The binding site on this bacterial TetR family transcriptional regulator poses a problem of mixed chemistry. It is largely helical, and its charged side chains lie among small and nonpolar ones. A binder must cover the nonpolar surface while leaving the polar groups either paired or open to water. The binder here is a nanobody, numbered sequentially along its chain, as is the target. All structures and outcomes are computed, with each effect drawn from a comparison of predicted interfaces rather than from measurement.

Target sequence: MVRPQEFNTAEVLDKALGLFLRKGFEATSMSDLLAATGLSRSSLYAAFGGKRDLFLAAFDAYRAERTAALNRSLDSRPARAAIEAFFRSIIDTAHGREPSCGCMSTNQAVELAPHDAGIRERIAADFQAIEDAFCRTIARGQAEGSIAPARDARAIARLLVVAFPGFQVMVRAGADPVRLDAALKELLTLLGEVPFRPAV

Starting nanobody: QVQLVESGGGLVQPGGSLRLSCAASGFSIIMYSMNWYRQVPGQGLEWVTSIFGDIAIEYADSVKGRFTVSRDNPKSTVSLQMNSLKPEDTGVYYCMAERRTTPPEKHWGQGTQVTVSS

Co-folded model of the target and the binder:
């Protein structure tokens, strides 16, 4: 008689991801993972294969949730406001008193991607997905008249993809939010000027 | 045990501020959309704000510009800074964690009372 597996895969991935986001990949030990997940060593290896395979499973699950959340956010607002809100959300974490754990994709672009082709491919796919989402949103704004049509939507999207990890890294590094606000203002000029409305 | 516990509610005057906290235990909030809802007496639940990571933050129109949601993944907490409070903001504030799985997961806190009156 064979008993079914008695753990929740999603719960295990959540706990592992928390460790990896907090400590990074290299600093997280197998002992840390066993303690956090409550699995025996044999169960963890049988279910996932090892530390790297567990990390990839956790990372892929996180990427799926993040992509869905991003698309909802960008689609729920007027295009110009959606792009500004995206960057404003990153900067607003700089006003908090607690350090940001950052974005797993940005963090792993620094830690593992230089040394791991599988991670590099996932990061490239992530940044491509975000570029596509920005491009779609900018094109929508151009069609609805809230974003100037003079610049190519794909070209702007590529610049935004380069910019947002810079904001995330700067926030993690403790950059002054006033400096980041100023940089965002300049970045948003890529979307064109809105008609001037004089104070009355 | 998966649990969400809200705190920081209380009585404040109009124009005042409060900071709510939602502490998660028994799970990591990293993969969840964290939400604040409120229940005004005699009415249904009203969505207030949602946050996923540092890039997907939304607010109800009624609170935009006055409320700020944030999260602290290492501490497994979500906070709601409420400024320029109005009597209309009175209610029980609930934290809710949600993720897309099969079946979908939703976890609700017990709520914390916010009362705005002179």
């Amino acid at each position: 008689m064979v008993r079914p597996q008695e753990f929740n895969t999603a719960e295990v991935l959540d706990k592992a991801l928390g460790l990896f986001l907090r400590k990074g990949f290299e600093a997280t030990s197998m002992s840390d993972l066993l303690a956090a997940t409550g699995l025996s060593r044999s169960s963890l290896y049988a279910a996932f294969g090892g530390k790297r395979d567990l990390f990839l499973a956790a990372f892929d699950a996180y990427r799926a949730e993040r992509t869905a959340a991003l698309n909802r956010s960008l689609d729920s607002r007027p295009a110009r406001a959606a792009i500004e809100a995206f960057f404003r959300s990153i900067i607003d974490t700089a006003h908090g008193r607690e350090p940001s754990c950052g974005c797993m994709s940005t963090n792993q672009a620094v830690e593992l991607a230089p040394h791991d082709a599988g991670i590099r491919e996932r990061i490239a796919a992530d940044f491509q997905a975000i570029e596509d989402a920005f491009c779609r949103t900018i094109a929508r704004g151009q069609a609805e008249g809230s974003i100037a049509p003079a610049r190519d939507a794909r070209a702007i999207a590529r610049l935004l993809v380069v910019a947002f990890p810079g904001f995330q890294v700067m926030v993690r590094a403790g950059a002054d939010p006033v400096r980041l606000d100023a940089a965002l203002k300049e970045l948003l000029t890529l979307l064109g000027e809105v008609p001037f409305r004089p104070a009355v | 045990q998966v649990q969400l516990v809200e705190s920081g509610g209380g009585l404040v005057q109009p124009g005042g501020s409060l900071r709510l906290s939602c502490a998660a235990s028994g799970f990591s909030i990293i993969m969840y959309s964290m939400n604040w809802y409120r229940q005004v007496p005699g009415q249904g639940l009203e969505w207030v704000t949602s946050i996923f990571g540092d890039i997907a933050i939304e607010y109800a129109d009624s609170v935009k510009g006055r409320f700020t949601v944030s999260r602290d993944n290492p501490k497994s907490t979500v906070s709601l800074q409420m400024n320029s409070l109005k009597p209309e903001d009175t209610g029980v504030y609930y934290c809710m964690a949600e993720r897309r799985t099969t079946p979908p997961e939703k976890h609700w806190g017990q709520g914390t009372q916010v009362t705005v009156s002179s």

Each variant is built on the baseline, the best design up to that point, and compared with it.

## Binder positions 55 and 100

Changing Ile55 to Ser in CDR2 and Arg100 to Tyr in CDR3 gives a poorer predicted binder. In the baseline, Ile55 rests against target Arg66, Leu70 and Phe86, while Arg100 hydrogen-bonds through its backbone to target Glu65. The variant cannot be placed reliably, so its contacts are unknown. Serine may offer too little nonpolar surface, but the changes cannot be separated, and neither is kept.

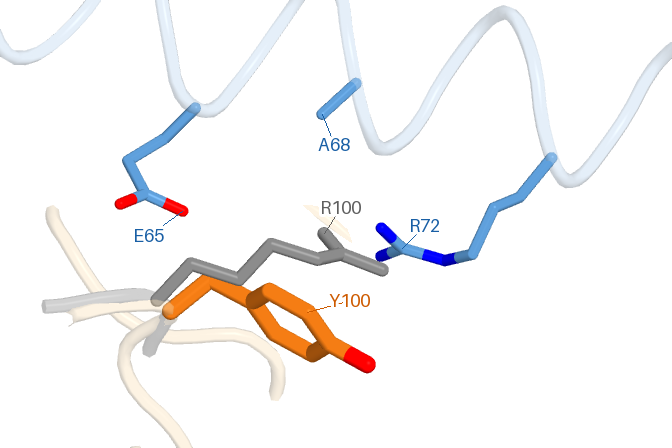
Arg100 to Tyr, laid onto the earlier design's pose near target Glu65, Ala68 and Arg72, with the old side chain gray, the new one orange and target residues blue. Dashes in these pictures mark polar contacts in a single prediction; the text counts only contacts that most of the models share.

## Binder positions 53 and 56

With Gly53 to Leu and Ala56 to Leu, both in CDR2, the variant is a far better predicted binder. Gly53 has no consistent partner, whereas Leu53 meets target Tyr62. Leu56 retains the alanine's contact with target Ala69 and extends to Phe86, which binder Ile55 relinquishes. Nearby, binder Asp54 exchanges a backbone hydrogen bond to target Ile90 for bonds to target Ser100 and the Cys101 backbone. The leucines probably cover nonpolar surface beyond the reach of the smaller residues, although their separate contributions are unknown. Both enter the baseline.

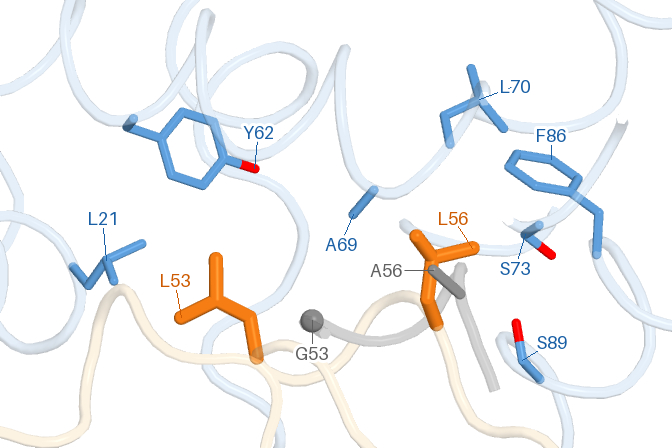
Gly53 to Leu and Ala56 to Leu, with target residues including Tyr62, Ala69 and Phe86.

## Binder position 100

Arg100 to Leu yields a better predicted binder. The arginine lies against target Ala68 and Arg72, bringing like charges together. Leucine keeps these contacts and the backbone hydrogen bond to target Glu65, and adds target Ala69. Relief of repulsion and a closer nonpolar match could both contribute. Leu100 is carried forward.

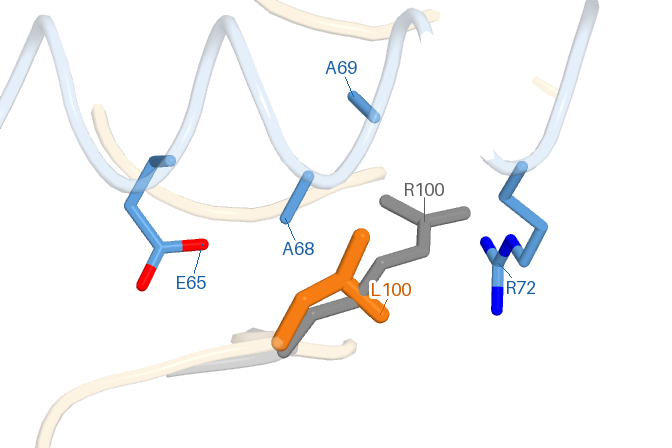
Arg100 to Leu beside target Glu65, Ala68, Ala69 and Arg72.

## Binder positions 30 and 57

A far poorer predicted binder results from Ile30 to Thr in CDR1 with Ile57 to Pro in CDR2. Thr30 preserves contact with target Asp14 and Leu17 and adds a hydrogen bond to the Asp14 backbone. Pro57 only grazes target Ser89, losing the backbone hydrogen bond that Ile57 makes there, and binder Leu56 parts from target Ala69 and Phe86. Proline lacks an amide hydrogen and restricts the backbone, so it may unsettle CDR2, though the threonine could also be responsible. Both are discarded.

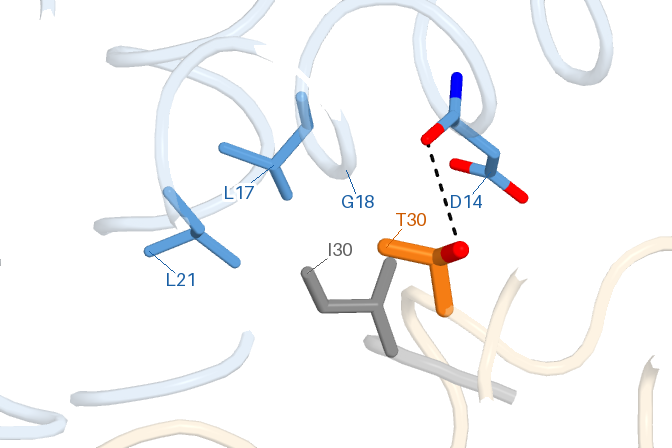
Ile30 to Thr near target Asp14, Leu17, Gly18 and Leu21.

## Binder positions 30 and 55

Ile30 to Arg together with Ile55 to Arg makes a much poorer predicted binder. Ile30 normally touches target Asp14 and Leu17, and Ile55 touches target Arg66. No dependable pose emerges for the variant. A charge beside Leu17 or repulsion from Arg66 might be responsible, and both isoleucines stay.

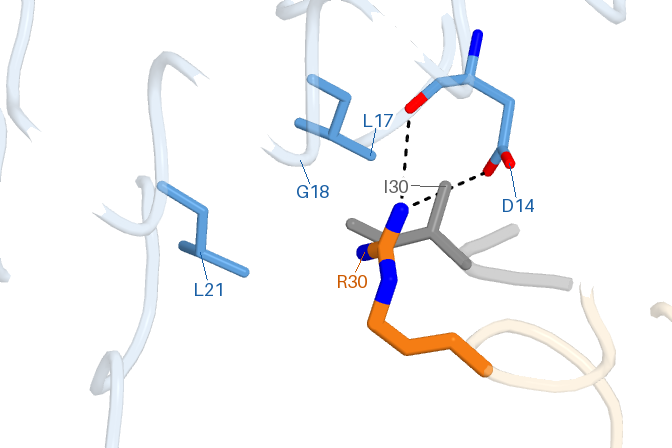
Ile30 to Arg with target Asp14, Leu17, Gly18 and Leu21.

## Binder positions 57 and 99

The variant carrying Ile57 to Phe and, in CDR3, Arg99 to Thr is a far poorer predicted binder. In the baseline, the Ile57 backbone bonds to target Ser89, and Arg99 forms salt bridges with target Asp14 and Glu65. The variant's position on the target is uncertain. Threonine cannot supply that charge pairing, and phenylalanine may be too bulky, but neither effect is isolated. The baseline stands.

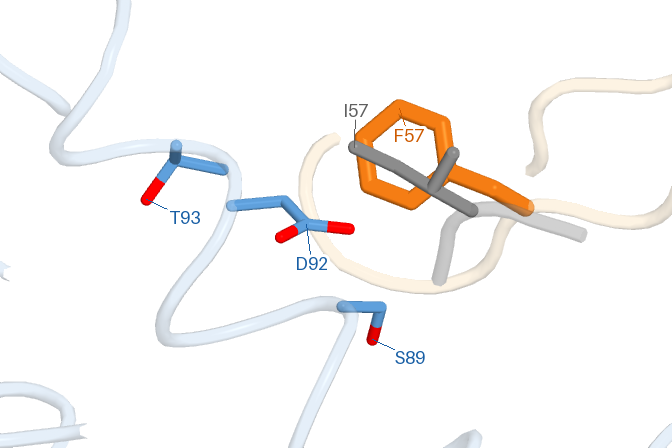
Ile57 to Phe near target Ser89, Asp92 and Thr93.

## Binder position 27

Phe27 to Leu, in CDR1, leaves predicted binding about the same. Either residue merely brushes target Glu11, which suggests that this position contributes little directly. Phe27 is retained.

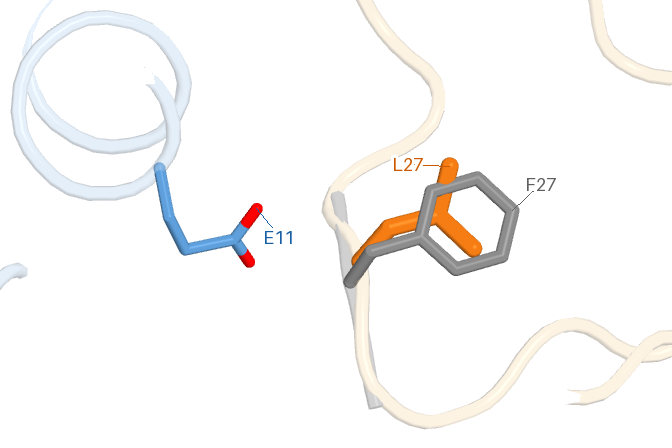
Phe27 to Leu beside target Glu11.

## Binder position 31

Changing Met31 to His in CDR1 produces a far poorer predicted binder. Methionine lies among target Asp14, Leu17, Ala61, Tyr62 and Glu65. Histidine touches the same residues and adds a hydrogen bond to Asp14, so the contacts alone do not explain the loss. A flexible, nonpolar chain may suit this space better than a rigid, polar ring that must shed water to enter. Met31 remains.

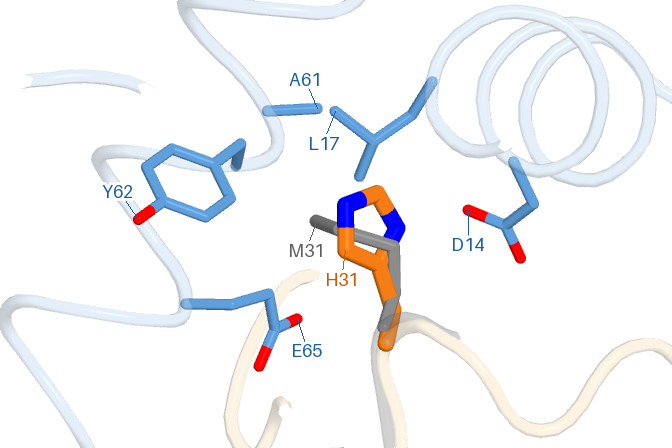
Met31 to His among target Asp14, Leu17, Ala61, Tyr62 and Glu65.

## Binder position 52

With Phe52 to Leu in CDR2, the variant is neither a better nor a poorer predicted binder to any clear degree. Phenylalanine lies along target Glu65, Arg66 and Ala69, whereas leucine only skims Ala69 and Ser73. Neighbouring binder Leu53 takes up contact with target Glu65 and Arg66, which may compensate. The change is not adopted.

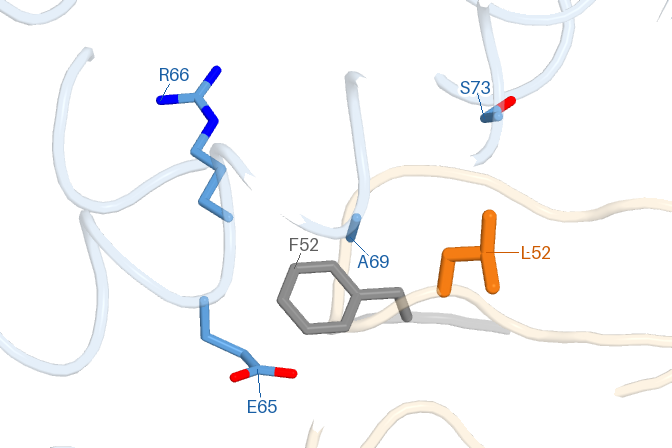
Phe52 to Leu with target Glu65, Arg66, Ala69 and Ser73.

## Binder positions 31 and 54

Combining Met31 to His with Asp54 to Ile in CDR2 gives a much poorer predicted binder. In this baseline, Asp54 only lightly touches target Ser89, Thr93, Ser100 and Cys101, and the variant has no trustworthy pose for comparison. His31 alone already causes a large loss, so little can be concluded about Ile54. Neither is kept.

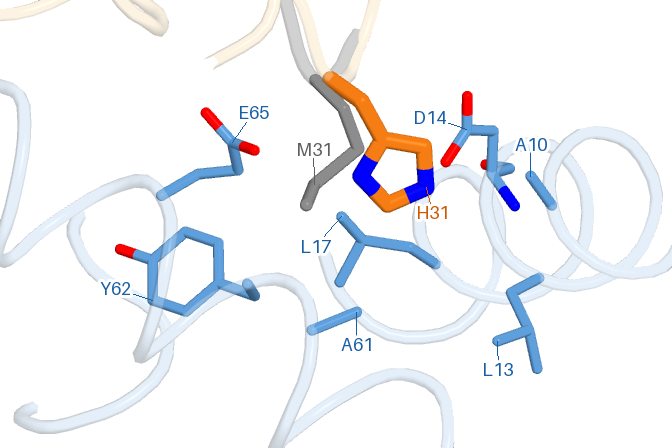
Met31 to His, laid onto the earlier design's pose, with target residues including Asp14, Leu17 and Tyr62.

## Binder positions 28 and 100

Ser28 to Asp in CDR1, paired with Leu100 to Arg, is a poorer predicted binder than the baseline. Position 28 trades a backbone hydrogen bond to target Glu11 for contact with Asp14, another acid. Arg100 loses target Ala69 and again brings its charge close to Arg72. The earlier comparison at position 100 suggests that arginine accounts for at least part of the decline. Both changes are dropped.

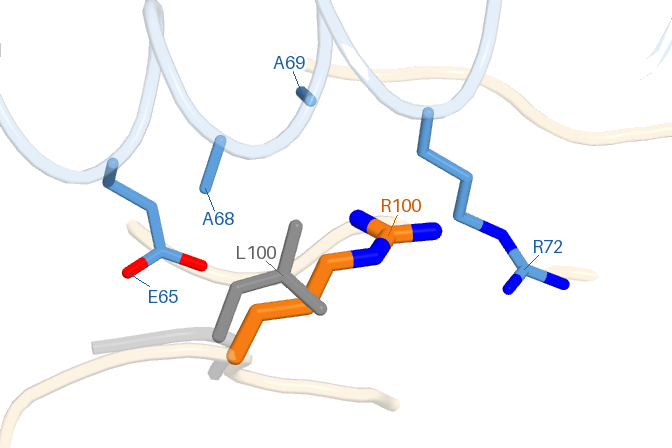
Leu100 to Arg near target Glu65, Ala68, Ala69 and Arg72.

## Binder position 100

Leu100 to Gln makes a poorer predicted binder. Glutamine keeps the backbone hydrogen bond to target Glu65 and the contacts with Ala68 and Arg72, but misses Ala69. Since glutamine is neutral, leucine's advantage seems to go beyond avoiding repulsion and to include its nonpolar fit against the target alanines. Leu100 stays.

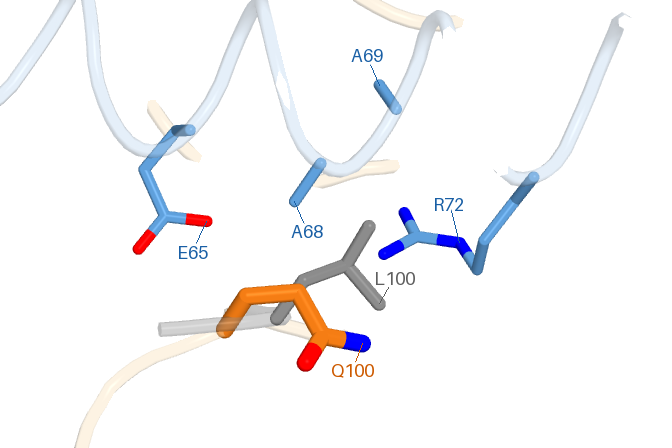
Leu100 to Gln beside target Glu65, Ala68, Ala69 and Arg72.

## Binder position 101

A better predicted binder comes from Thr101 to Val in CDR3. Threonine hydrogen-bonds to target Glu65 through both backbone and side chain. Valine, similar in shape but with a methyl in place of the hydroxyl, keeps the backbone bond and adds contact with target Ala64 and Ala68. Binder Thr102 now also hydrogen-bonds to Glu65, while binder Arg99 loses its salt bridge to that residue. The loop appears to gain nonpolar contact while still satisfying the carboxylate. Val101 joins the baseline.

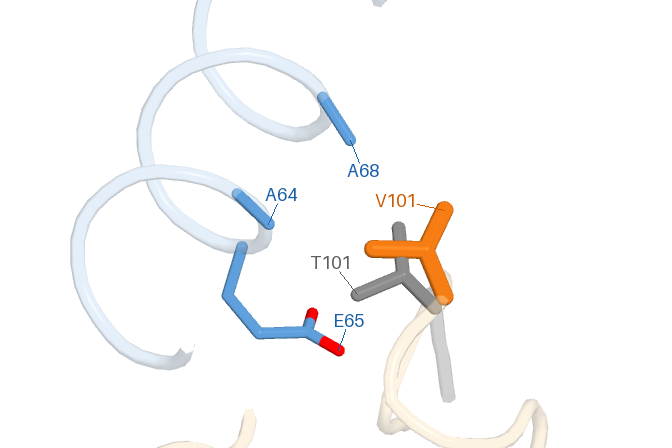
Thr101 to Val with target Ala64, Glu65 and Ala68.

## Binder position 52

Phe52 to Trp gives an essentially equivalent predicted binder. The larger ring retains target Glu65, Arg66 and Ala69 and reaches Tyr62, while binder Ile30 loses touch with target Leu21. Taken with the leucine result, this suggests that the position accepts hydrophobic side chains of varied size. Phe52 remains.

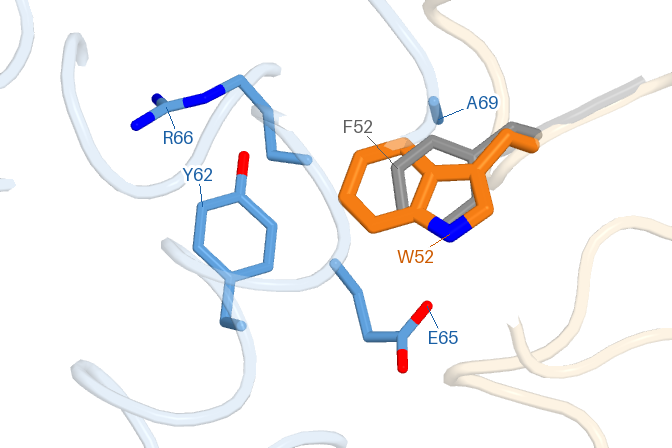
Phe52 to Trp along target Tyr62, Glu65, Arg66 and Ala69.

## Binder positions 26 and 98

With Gly26 to Ser in CDR1 and Glu98 to Leu in CDR3, the design becomes a poorer predicted binder. Gly26 scarcely reaches target Glu11, and serine finds no regular partner. Glu98 forms a salt bridge with target Arg72, whereas leucine makes only glancing contact with Glu65 and Arg72. The lost charge pair is the likelier cause, although replacing glycine could also strain CDR1. The baseline is unchanged.

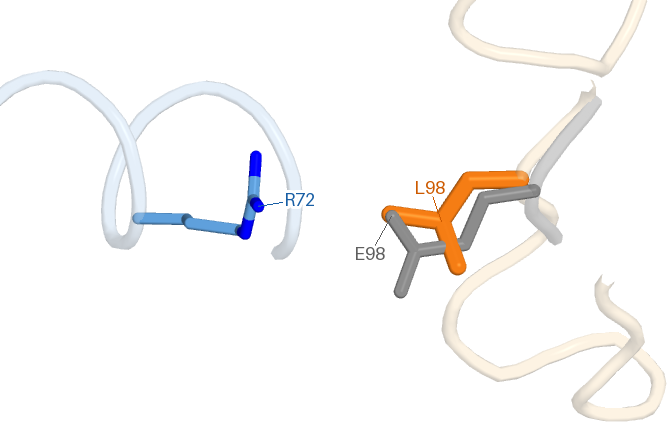
Glu98 to Leu beside target Arg72.

## Binder position 31

On the baseline containing Val101, Met31 to His is a far poorer predicted binder. Histidine hydrogen-bonds to target Asp14 and the Tyr62 backbone and stays against Leu17 and Ala61, but lacks methionine's contact with Glu65. As before, added hydrogen bonds apparently cannot replace the fit of methionine, which is retained.

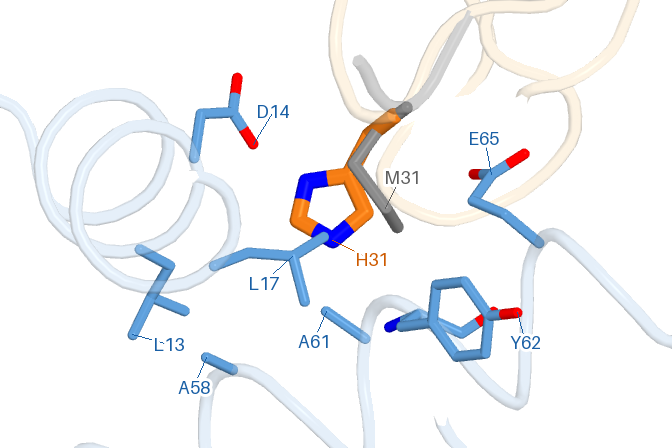
Met31 to His with target residues including Asp14, Leu17, Ala61 and Tyr62.

## Binder positions 31 and 102

Met31 to Lys with Thr102 to His in CDR3 yields a poorer predicted binder. Lysine forms a salt bridge with target Asp14 and keeps Leu17, Ala61 and Glu65, but loses Tyr62. His102 gives up the threonine's hydrogen bonds to target Glu65 and only brushes Ala64. Either loss might outweigh the new salt bridge, and neither change is kept.

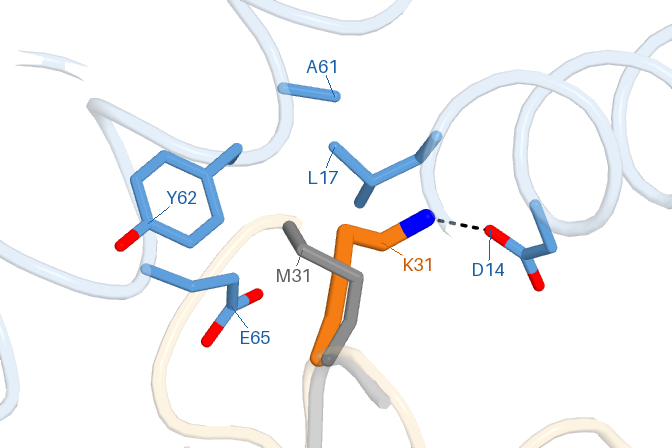
Met31 to Lys among target Asp14, Leu17, Ala61, Tyr62 and Glu65.

## Binder positions 53 and 99

Leu53 to Trp combined with Arg99 to Glu gives a poorer predicted binder. Position 53 leaves target Tyr62 for Leu21 and a hydrogen bond to the backbone of target Gly102. Glu99 replaces the salt bridge to target Asp14 with a like charge near Glu65. The whole nanobody shifts, and its Leu56 loses target Ala69. Added bulk and charge reversal are both plausible causes, and both changes are discarded.

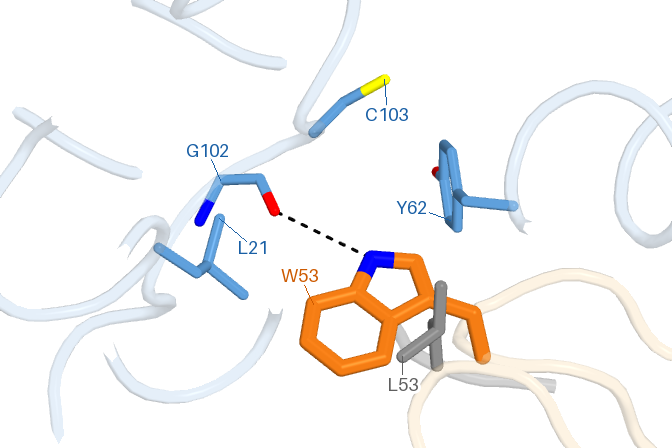
Leu53 to Trp with target Leu21, Tyr62, Gly102 and Cys103.

## What the predictions favor

The best design carries Gly53 to Leu, Ala56 to Leu, Arg100 to Leu and Thr101 to Val. It is a far better predicted binder than the starting nanobody, and its interface is modelled with confidence.

Final nanobody: QVQLVESGGGLVQPGGSLRLSCAASGFSIIMYSMNWYRQVPGQGLEWVTSIFLDILIEYADSVKGRFTVSRDNPKSTVSLQMNSLKPEDTGVYYCMAERLVTPPEKHWGQGTQVTVSS

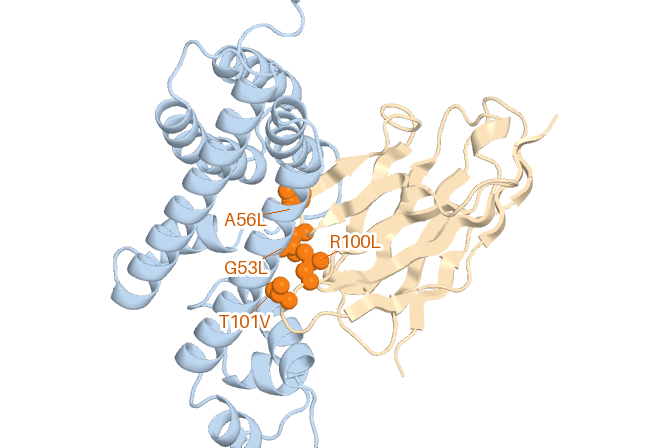
The whole final complex, with the target pale blue, the binder pale orange and the side chains that differ from the start as orange spheres.

The predictions favor aliphatic side chains over the target's nonpolar patches. In CDR2, Leu53 meets target Tyr62, and Leu56 covers target Ala69, Leu70 and Phe86, with their benefit shown only as a pair. In CDR3, Leu100 and Val101 each help by themselves, together covering target Ala64, Ala68 and Ala69. In CDR1, Met31 is preferred against target Leu17, Ala61 and Tyr62, with Ile30 alongside. Binder positions 27 and 52 tolerate the hydrophobic replacements tried.

Polar partners accompany this packing. Binder Glu98 pairs with target Arg72, Arg99 with target Asp14, and Thr102 with target Glu65, while the Ile57 backbone bonds to target Ser89. These appear worth preserving, although each of these residues was replaced only alongside another change.

The clearest choices to avoid are histidine at binder position 31 and arginine or glutamine at 100. Paired changes also counsel caution with proline at 57, polar replacements for Ile30 or Ile55, and like charges near the target's acids or arginines. At this site, the predictions do not favor giving up a good nonpolar fit for an extra hydrogen bond.